The target was the DUF3310 domain-containing protein from Megasphaera cerevisiae.

Target sequence: MPVQPISVMRSILTPDEFIGYLKGNIIKYAMRAGKKGNTDDKAKFETYKKWLHKELQDKQDKNEVL

Starting antibody Fv, numbered sequentially along each chain: VH: EVQLVESGGGLVQPGGSLRLSCAASGFQLRDSRQNWVRQAPGKGLEWVSYISKRGKRIYYADSVKGRFTISRDNAKNSLYLQMNSLRAEDTAVYYCAREDGGLDEVKGLEHWGQGTLVTVSS VL: DIQLTQSPSSLSASVGDRVTITCQASQDFLFLVNWYQQKPGKAPKLLIYDTDNRHTGVPSRFSGSGSGTDFTFTISSLQPEDIATYYCQQFDYQQPLTFGGGTKVEIK

Predicted starting complex, target first:
């Protein structure tokens, strides 16, 4: 299986840059799903939402030990 | 093997105070996020308070702000809830509930104690 | 404060029926929703986390779905042991945590 683009972005971008990217995609897919009622766009919205929650929690956990 | 045991519940008059404890075993408390959740007799679940792994983030339900204080002692593997200025509406079974902060984390309250009853009555 | 409206508050169904419970958030569309089962006299048990993930050991007849502010919990074929009260819970990273009002499920 080829390496997924999201995994490459996570490894290269800073945590704040990656969170920004996730928020941008959430907005994009929320707007597209509202316009078309597209099931694929709703699924992408939910996927990016789960990724964002994970990254925000990881950031908080890191800040706990500083 | 993971176990949470609440204690310190009892009967108290309005305006009184009570301190609940939650003893953890089978895991290191320092690796978990902890919550208190209560349930009035015959009613639904109500979240009460949250404390992060090292105590740097603490949240309270509006209904208990200024009266309840959550704390943890990671060295003793114990979680506490200090309840002051108690009211009749605070009558409930109080549960401590663990959110695992590990690498294979499930984002939810995975482990619950059996609860301790607090009754506030004149 | 985010409000979770859970519907219905109670239901009765026959063994083998498909049961659907809904949970609707008042505004925030960034929610993930967890679902808990509570049997009388017992602490709640986590069934579904992050909207659609079954917790370890949870039978496949239990599922969750939803998007935005509208979330659904489904028992595909109700069994006698599924008599319980079910709660949705908002799991927003930024707090506070909120539970729905609960749905009591009974067998006809």
């Amino acid at each position: 299986m080829p390496v997924q683009p999201i995994s490459v972005m996570r490894s290269i971008l800073t945590p704040d840059e990656f969170i920004g990217y996730l928020k941008g995609n959430i907005i994009k897919y929320a707007m597209r799903a509202g316009k078309k009622g597209n099931t694929d766009d709703k699924a992408k919205f939910e996927t990016y939402k789960k990724w964002l929650h994970k990254e925000l929690q990881d950031k908080q956990d890191k800040n706990e030990v500083l | 093997e993971v176990q949470l045991v609440e204690s310190g519940g009892g009967l108290v008059q309005p305006g009184g105070s009570l301190r609940l404890s939650c003893a953890a075993s089978g895991f290191q408390l320092r690796d978990s996020r902890q919550n208190w959740v209560r349930q009035a007799p015959g009613k639904g679940l109500e979240w009460v308070s949250y404390i992060s792994k090292r105590g740097k983030r603490i949240y309270y339900a509006d209904s208990v702000k200024g009266r309840f204080t959550i704390s943890r002692d990671n060295a003793k593997n114990s979680l506490y809830l200090q309840m002051n200025s108690l009211r009749a509406e605070d009558t409930a079974v109080y549960y401590c509930a663990r959110e695992d902060g590990g690498l294979d984390e499930v984002k939810g309250l995975e482990h619950w104690g059996q609860g301790t009853l607090v009754t506030v009555s004149s | 404060d985010i409000q979770l409206t859970q519907s219905p508050s109670s239901l009765s169904a026959s063994v083998g029926d498909r049961v659907t419970i809904t949970c609707q958030a008042s505004q925030d569309f960034l929610f993930l929703v967890n679902w808990y089962q509570q049997k009388p006299g017992k602490a709640p048990k986590l069934l579904i986390y992050d909207t659609d993930n079954r917790h370890t050991g949870v039978p496949s007849r239990f599922s969750g779905s939803g998007s935005g502010t509208d979330f659904t919990f489904t028992i595909s074929s109700l069994q006698p042991e599924d008599i319980a009260t079910y709660y949705c819970q908002q799991f927003d990273y930024q707090q506070p945590l909120t539970f729905g009002g609960g749905t009591k499920v009974e067998i006809k």

All structures and binding effects described here were predicted by computation, and none was measured.

The first mutant combined heavy R to F at position 33, heavy K to V at position 56 and light L to P at position 32. It was far inferior by the score to the starting design, which served as the reference. No reliable complex was modelled. In the reference, heavy R33 formed a salt bridge with target D61, heavy K56 hydrogen-bonded to the backbone of target N63, E64 and L66, and light L32 lay against target K49, K50 and H53. Losing the polar side chains or stiffening CDR-L1 with proline could have been responsible.

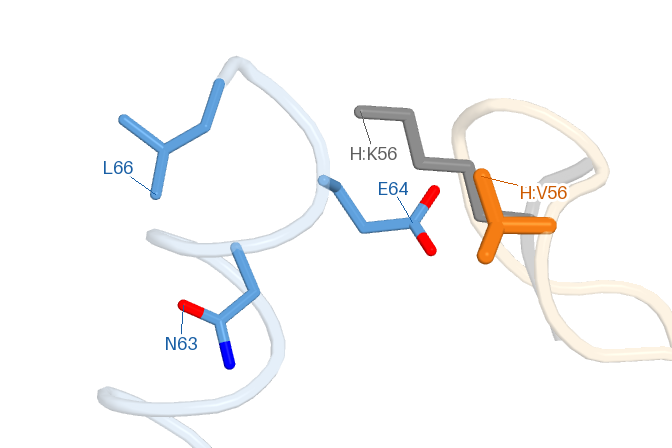
Heavy K to V at position 56 is overlaid on the reference pose near target N63, E64 and L66, with the old side chain gray, the new orange and target residues blue. Throughout, dashed lines are the polar contacts of just the one model drawn; only those that persist from model to model count as bonds in the text.

Mutant 2 carried light L to R at position 32 and light D to L at position 92. The predicted effect was strongly negative, and its placement was uncertain. Light D92 had only grazed target H53, whereas arginine at 32 would bring positive charge beside target K49 and K50, a plausible source of repulsion.

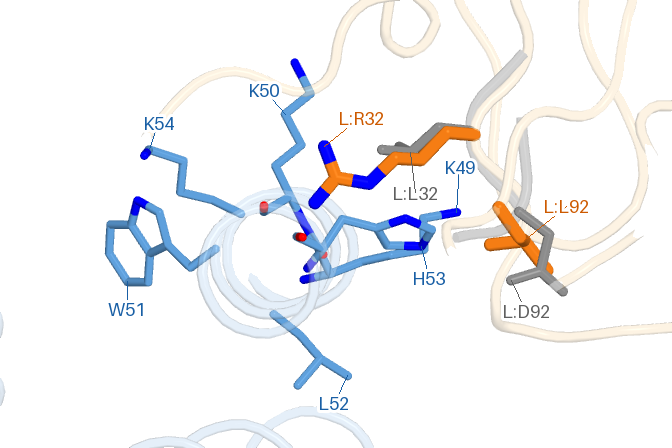
Light L to R at position 32 and D to L at position 92 are overlaid on the reference pose beside target K49 to K54.

Mutant 3 joined heavy K to H at position 56 and K to S at position 107 with light L to F at position 32 and D to N at position 50. It was much inferior by the score and lacked a dependable binding geometry. Heavy K107 and light D50 had made only marginal contacts, so suspicion fell more on the lost heavy lysine at 56 and the bulkier ring at light 32.

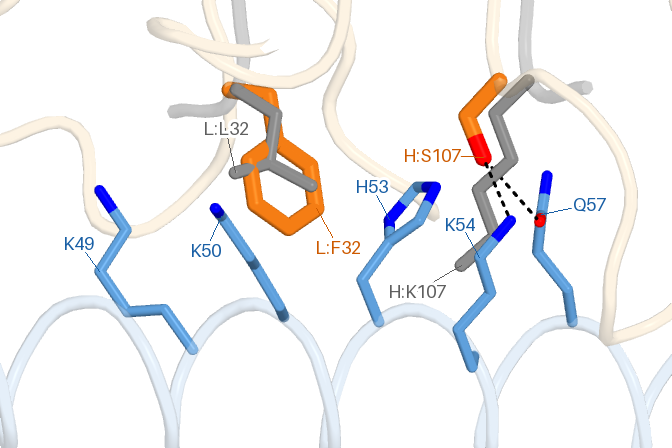
Light L to F at position 32 and heavy K to S at position 107 appear with target K49, K50, H53, K54 and Q57.

In mutant 4, heavy S to Y at position 52 and E to L at position 99 accompanied light F to I at position 29 and Y to K at position 93. The predicted effect was sharply negative, with no trustworthy pose. Heavy S52 had hydrogen-bonded to target E64, where tyrosine might not fit. Light Y93 had covered target L56, Q57 and Q60, a surface that lysine would probably match less well.

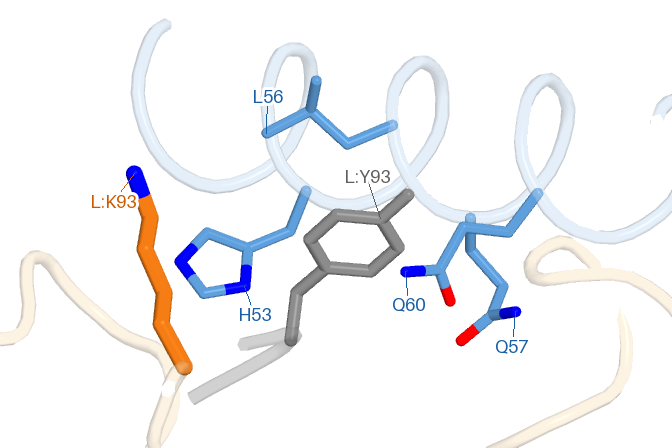
Light Y to K at position 93 is overlaid on the reference pose near target L56, Q57 and Q60.

Mutant 5 had heavy S to A at position 52, heavy G to S at position 101 and light F to P at position 29. By the score it was about level with the reference, which was kept. Heavy A52 still touched target E64 but lost the hydrogen bond, and light P29 gave up most contact with target F45. New hydrogen bonds, including one from heavy S101 to target Q57, may have compensated.

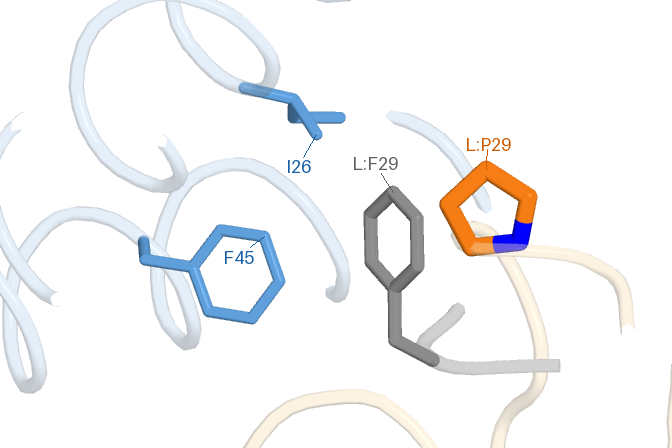
Light F to P at position 29 is shown with target I26 and F45.

For mutant 6, with heavy G to Q at position 55, light N to Y at position 53 and light Y to K at position 93, the predicted effect was strongly negative. The complex could not be modelled reliably. Heavy G55 and light N53 had only skimmed the target, so the repeated loss of light Y93 was a likely contributor, although the larger side chains might also have crowded the interface.

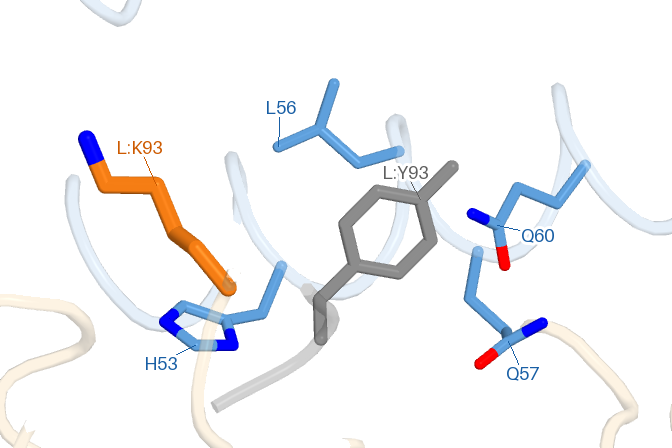
Light Y to K at position 93 is superimposed on the reference pose beside target H53, L56, Q57 and Q60.

Mutant 7 combined heavy L to E at position 103 with light F to I at position 31, D to N at position 52 and N to D at position 53. It was superior by the score and became the reference. The salt bridge to target K50 moved from light 52 to D53, while light N52 hydrogen-bonded to the same lysine. Light I31 preserved the backbone hydrogen bond to target K49, and heavy 103 still made no lasting contact. Fuller engagement of target K50 and a new salt bridge between heavy E105 and target K54 may explain the gain.

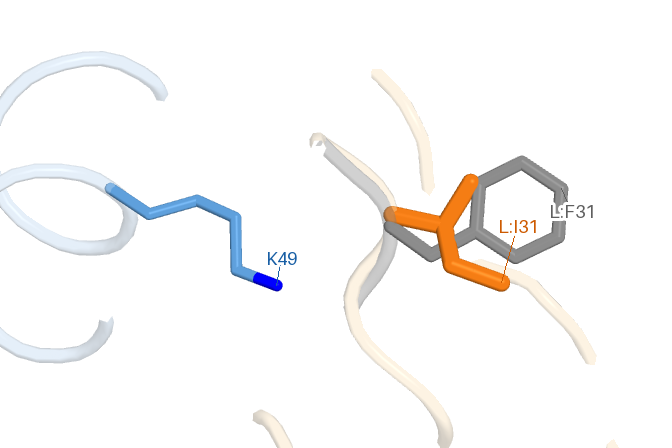
Light F to I at position 31 is shown beside target K49.

Mutant 8, light L to P at position 32 with light D to E at position 50, proved far inferior by the score and could not be placed with confidence. Both original residues had rested against target K50. Glutamate preserved the charge, making proline, with its restricted backbone, the likelier cause.

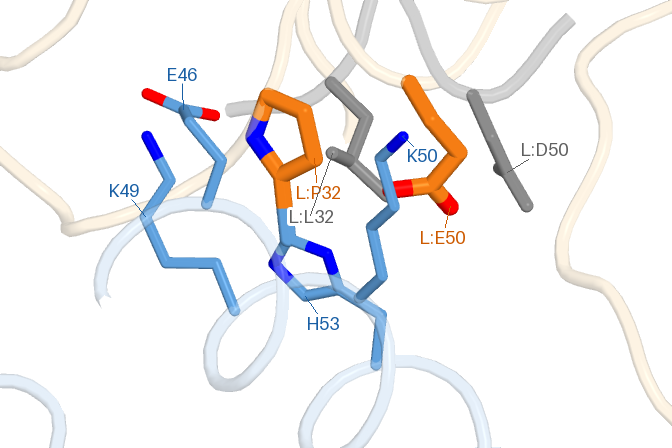
Light L to P at position 32 and D to E at position 50 appear with target E46, K49, K50 and H53.

Mutant 9 paired light L to F at position 30 with light L to P at position 32. The predicted effect was again strongly negative, and the pose unreliable. Light L30 had contacted target I26 and K49 and made a backbone hydrogen bond to H53. Any cost of phenylalanine could not be separated from that of proline.

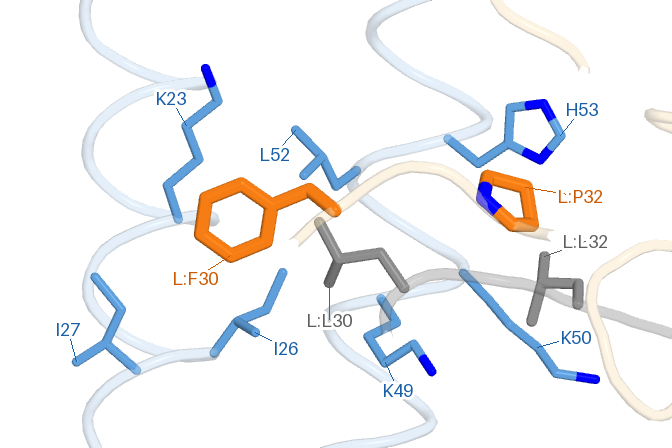
Light L to F at position 30 and L to P at position 32 appear with target residues including I26, K49, K50 and H53.

Mutant 10 introduced heavy D to N at position 104 and light T to D at position 51. Its predicted effect was positive, and it became the reference. Light T51 had only brushed target E46, whereas D51 formed a salt bridge with target K49. This pairing apparently outweighed the nearby like charge of target E46 and the loss of its hydrogen bond with light S67. Heavy 104 had no stable contact before or after.

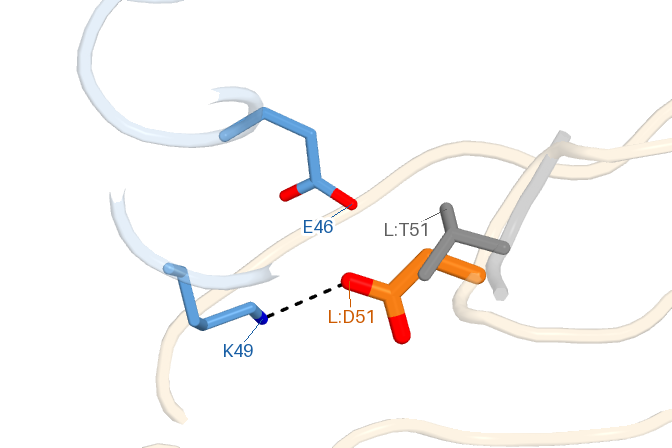
Light T to D at position 51 is shown with target E46 and K49.

Mutant 11 carried heavy R to Q at position 33, R to W at position 54 and E to Y at position 99, plus light Y to N at position 93. It was inferior by the score. The salt bridges from heavy R33 and K53 to target D61 disappeared, and light N93 engaged target Q57 but no longer covered L56 and Q60. Heavy W54 retained the backbone bond to target E64 and reached V65, apparently without making up for these losses.

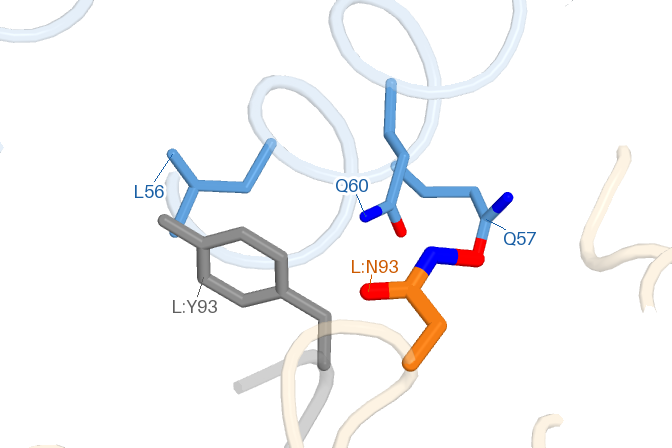
Light Y to N at position 93 is shown with target L56, Q57 and Q60.

Mutant 12 comprised heavy G to S at position 102, V to I at position 106 and E to A at position 110. The predicted effect was essentially neutral, and the reference stood. Consistent with this, none of these CDR-H3 positions held a persistent contact in either design.

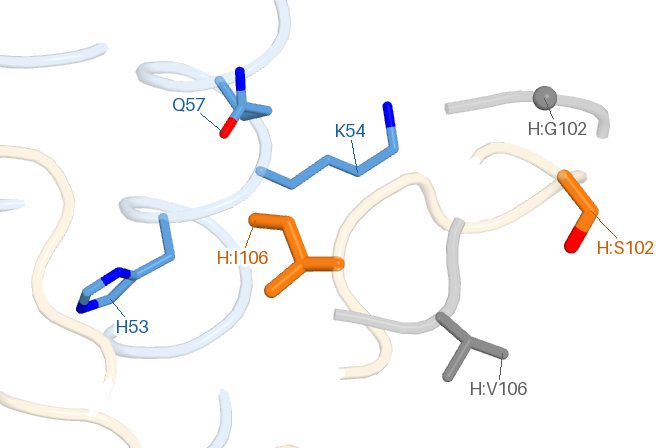
Heavy V to I at position 106 and G to S at position 102 appear near target H53, K54 and Q57, with the reference overlaid on the mutant pose.

Mutant 13 brought together heavy R to K at position 54, K to Y at position 56 and E to N at position 99, and light L to E at position 30. The predicted effect was negative. Heavy K54 preserved the contacts with target E64, but heavy Y56 lost the hydrogen bonds to the target's C-terminal backbone. Light E30 kept its backbone bond to target H53 but lost the packing against I26, F45 and K49, suggesting that a charge suited this largely hydrophobic patch poorly.

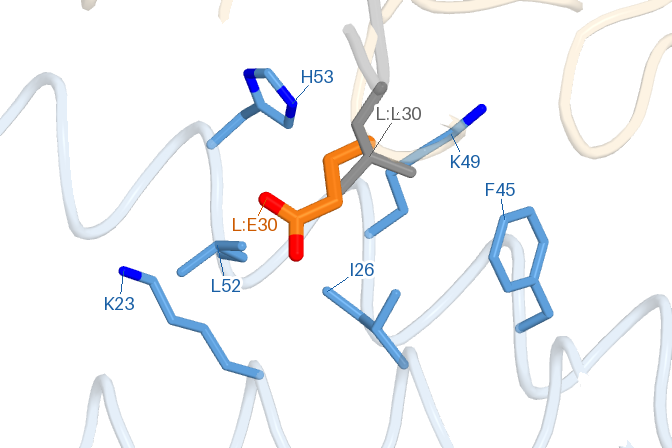
Light L to E at position 30 is shown with target residues including I26, F45, K49 and H53.

With heavy R to T at position 33, heavy K to Q at position 107 and light D to H at position 51, mutant 14 was far inferior by the score. Heavy T33 lost hold of target Q57 and D61, while heavy 107 remained peripheral. Light H51 hydrogen-bonded to target E46 but gave up the pairing with K49. Removing salt bridges at both ends of the interface probably explained the drop.

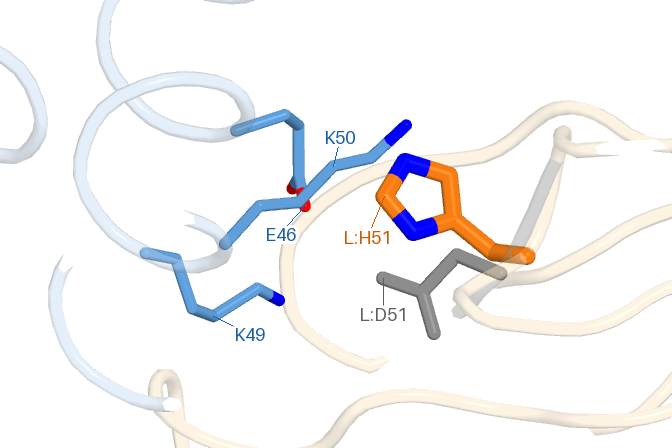
Light D to H at position 51 is shown with target E46, K49 and K50.

Mutant 15 contained heavy R to K at position 33 and R to S at position 54, with light L to R at position 30 and N to G at position 52. The predicted effect was markedly negative, and no credible pose emerged. Arginine at light 30 would put a charge between target I26, F45 and K49, and glycine could not supply the side-chain bond from light 52 to target K50. Whether lysine could replace heavy R33 remained unresolved.

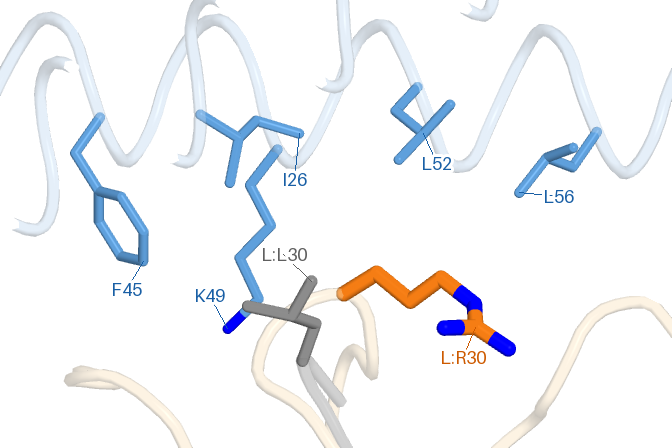
Light L to R at position 30 is shown with target I26, F45, K49, L52 and L56.

Mutant 16 combined heavy R to S at position 30, R to I at position 57 and V to I at position 106. It was superior by the score and became the reference. Heavy I57 lay against target Q60, as arginine had, and heavy Y50 now packed against and hydrogen-bonded to that glutamine. The compact isoleucine may have made room for this. Heavy 30 and 106 remained without stable contacts, though indirect effects could not be excluded.

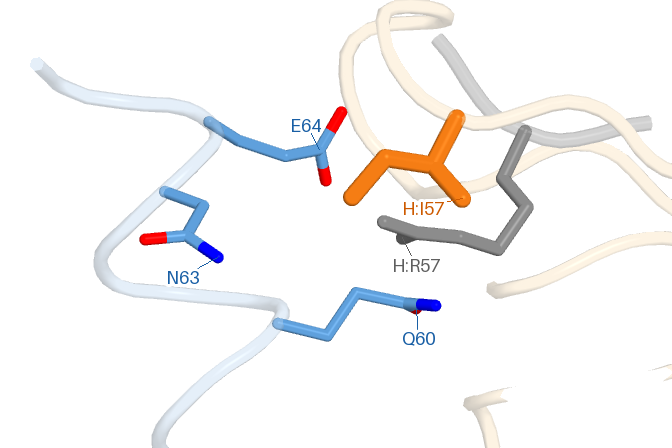
Heavy R to I at position 57 is shown with target Q60, N63 and E64.

The best design overall accumulated the substitutions of mutants 7, 10 and 16. It was far superior to the start by the score, and its interface was predicted with confidence.

Final sequence: VH: EVQLVESGGGLVQPGGSLRLSCAASGFQLSDSRQNWVRQAPGKGLEWVSYISKRGKIIYYADSVKGRFTISRDNAKNSLYLQMNSLRAEDTAVYYCAREDGGENEIKGLEHWGQGTLVTVSS VL: DIQLTQSPSSLSASVGDRVTITCQASQDFLILVNWYQQKPGKAPKLLIYDDNDRHTGVPSRFSGSGSGTDFTFTISSLQPEDIATYYCQQFDYQQPLTFGGGTKVEIK

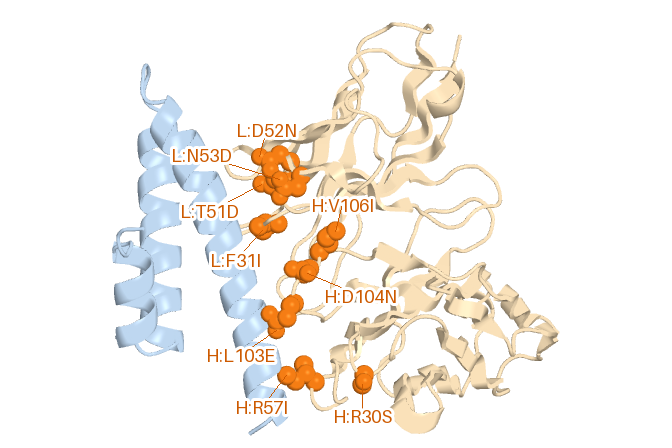
The whole final complex shows the target in pale blue and the binder in pale orange, with side chains that differ from the start as orange spheres.

Although no substitution was tested alone, the predictions favored matching the target's charges along the interface. Target K49 and K50 called for acidic and polar partners, supplied by light D50, D51, N52 and D53, and target K54 paired with heavy E105. At the acidic end, heavy R33 and K53 bridged to target D61, while heavy 52 to 56 hydrogen-bonded to E64, largely through the backbone, and heavy K56 reached L66.

The predictions also favored leucine at light 30 against target I26 and L52, leucine at light 32 against target K49, K50 and H53, and tyrosine at light 93 across target L56, Q57 and Q60. Heavy Y50 and I57 completed the packing around target Q60.

Every mutant that replaced heavy R33 or K56, or light L30, L32 or Y93, was inferior by the score. The predictions particularly argued against proline, arginine or phenylalanine at light 32, charge at light 30, lysine at light 93 and loss of the salt bridges to target K49 and D61. CDR-H3 positions without stable contacts appeared more tolerant.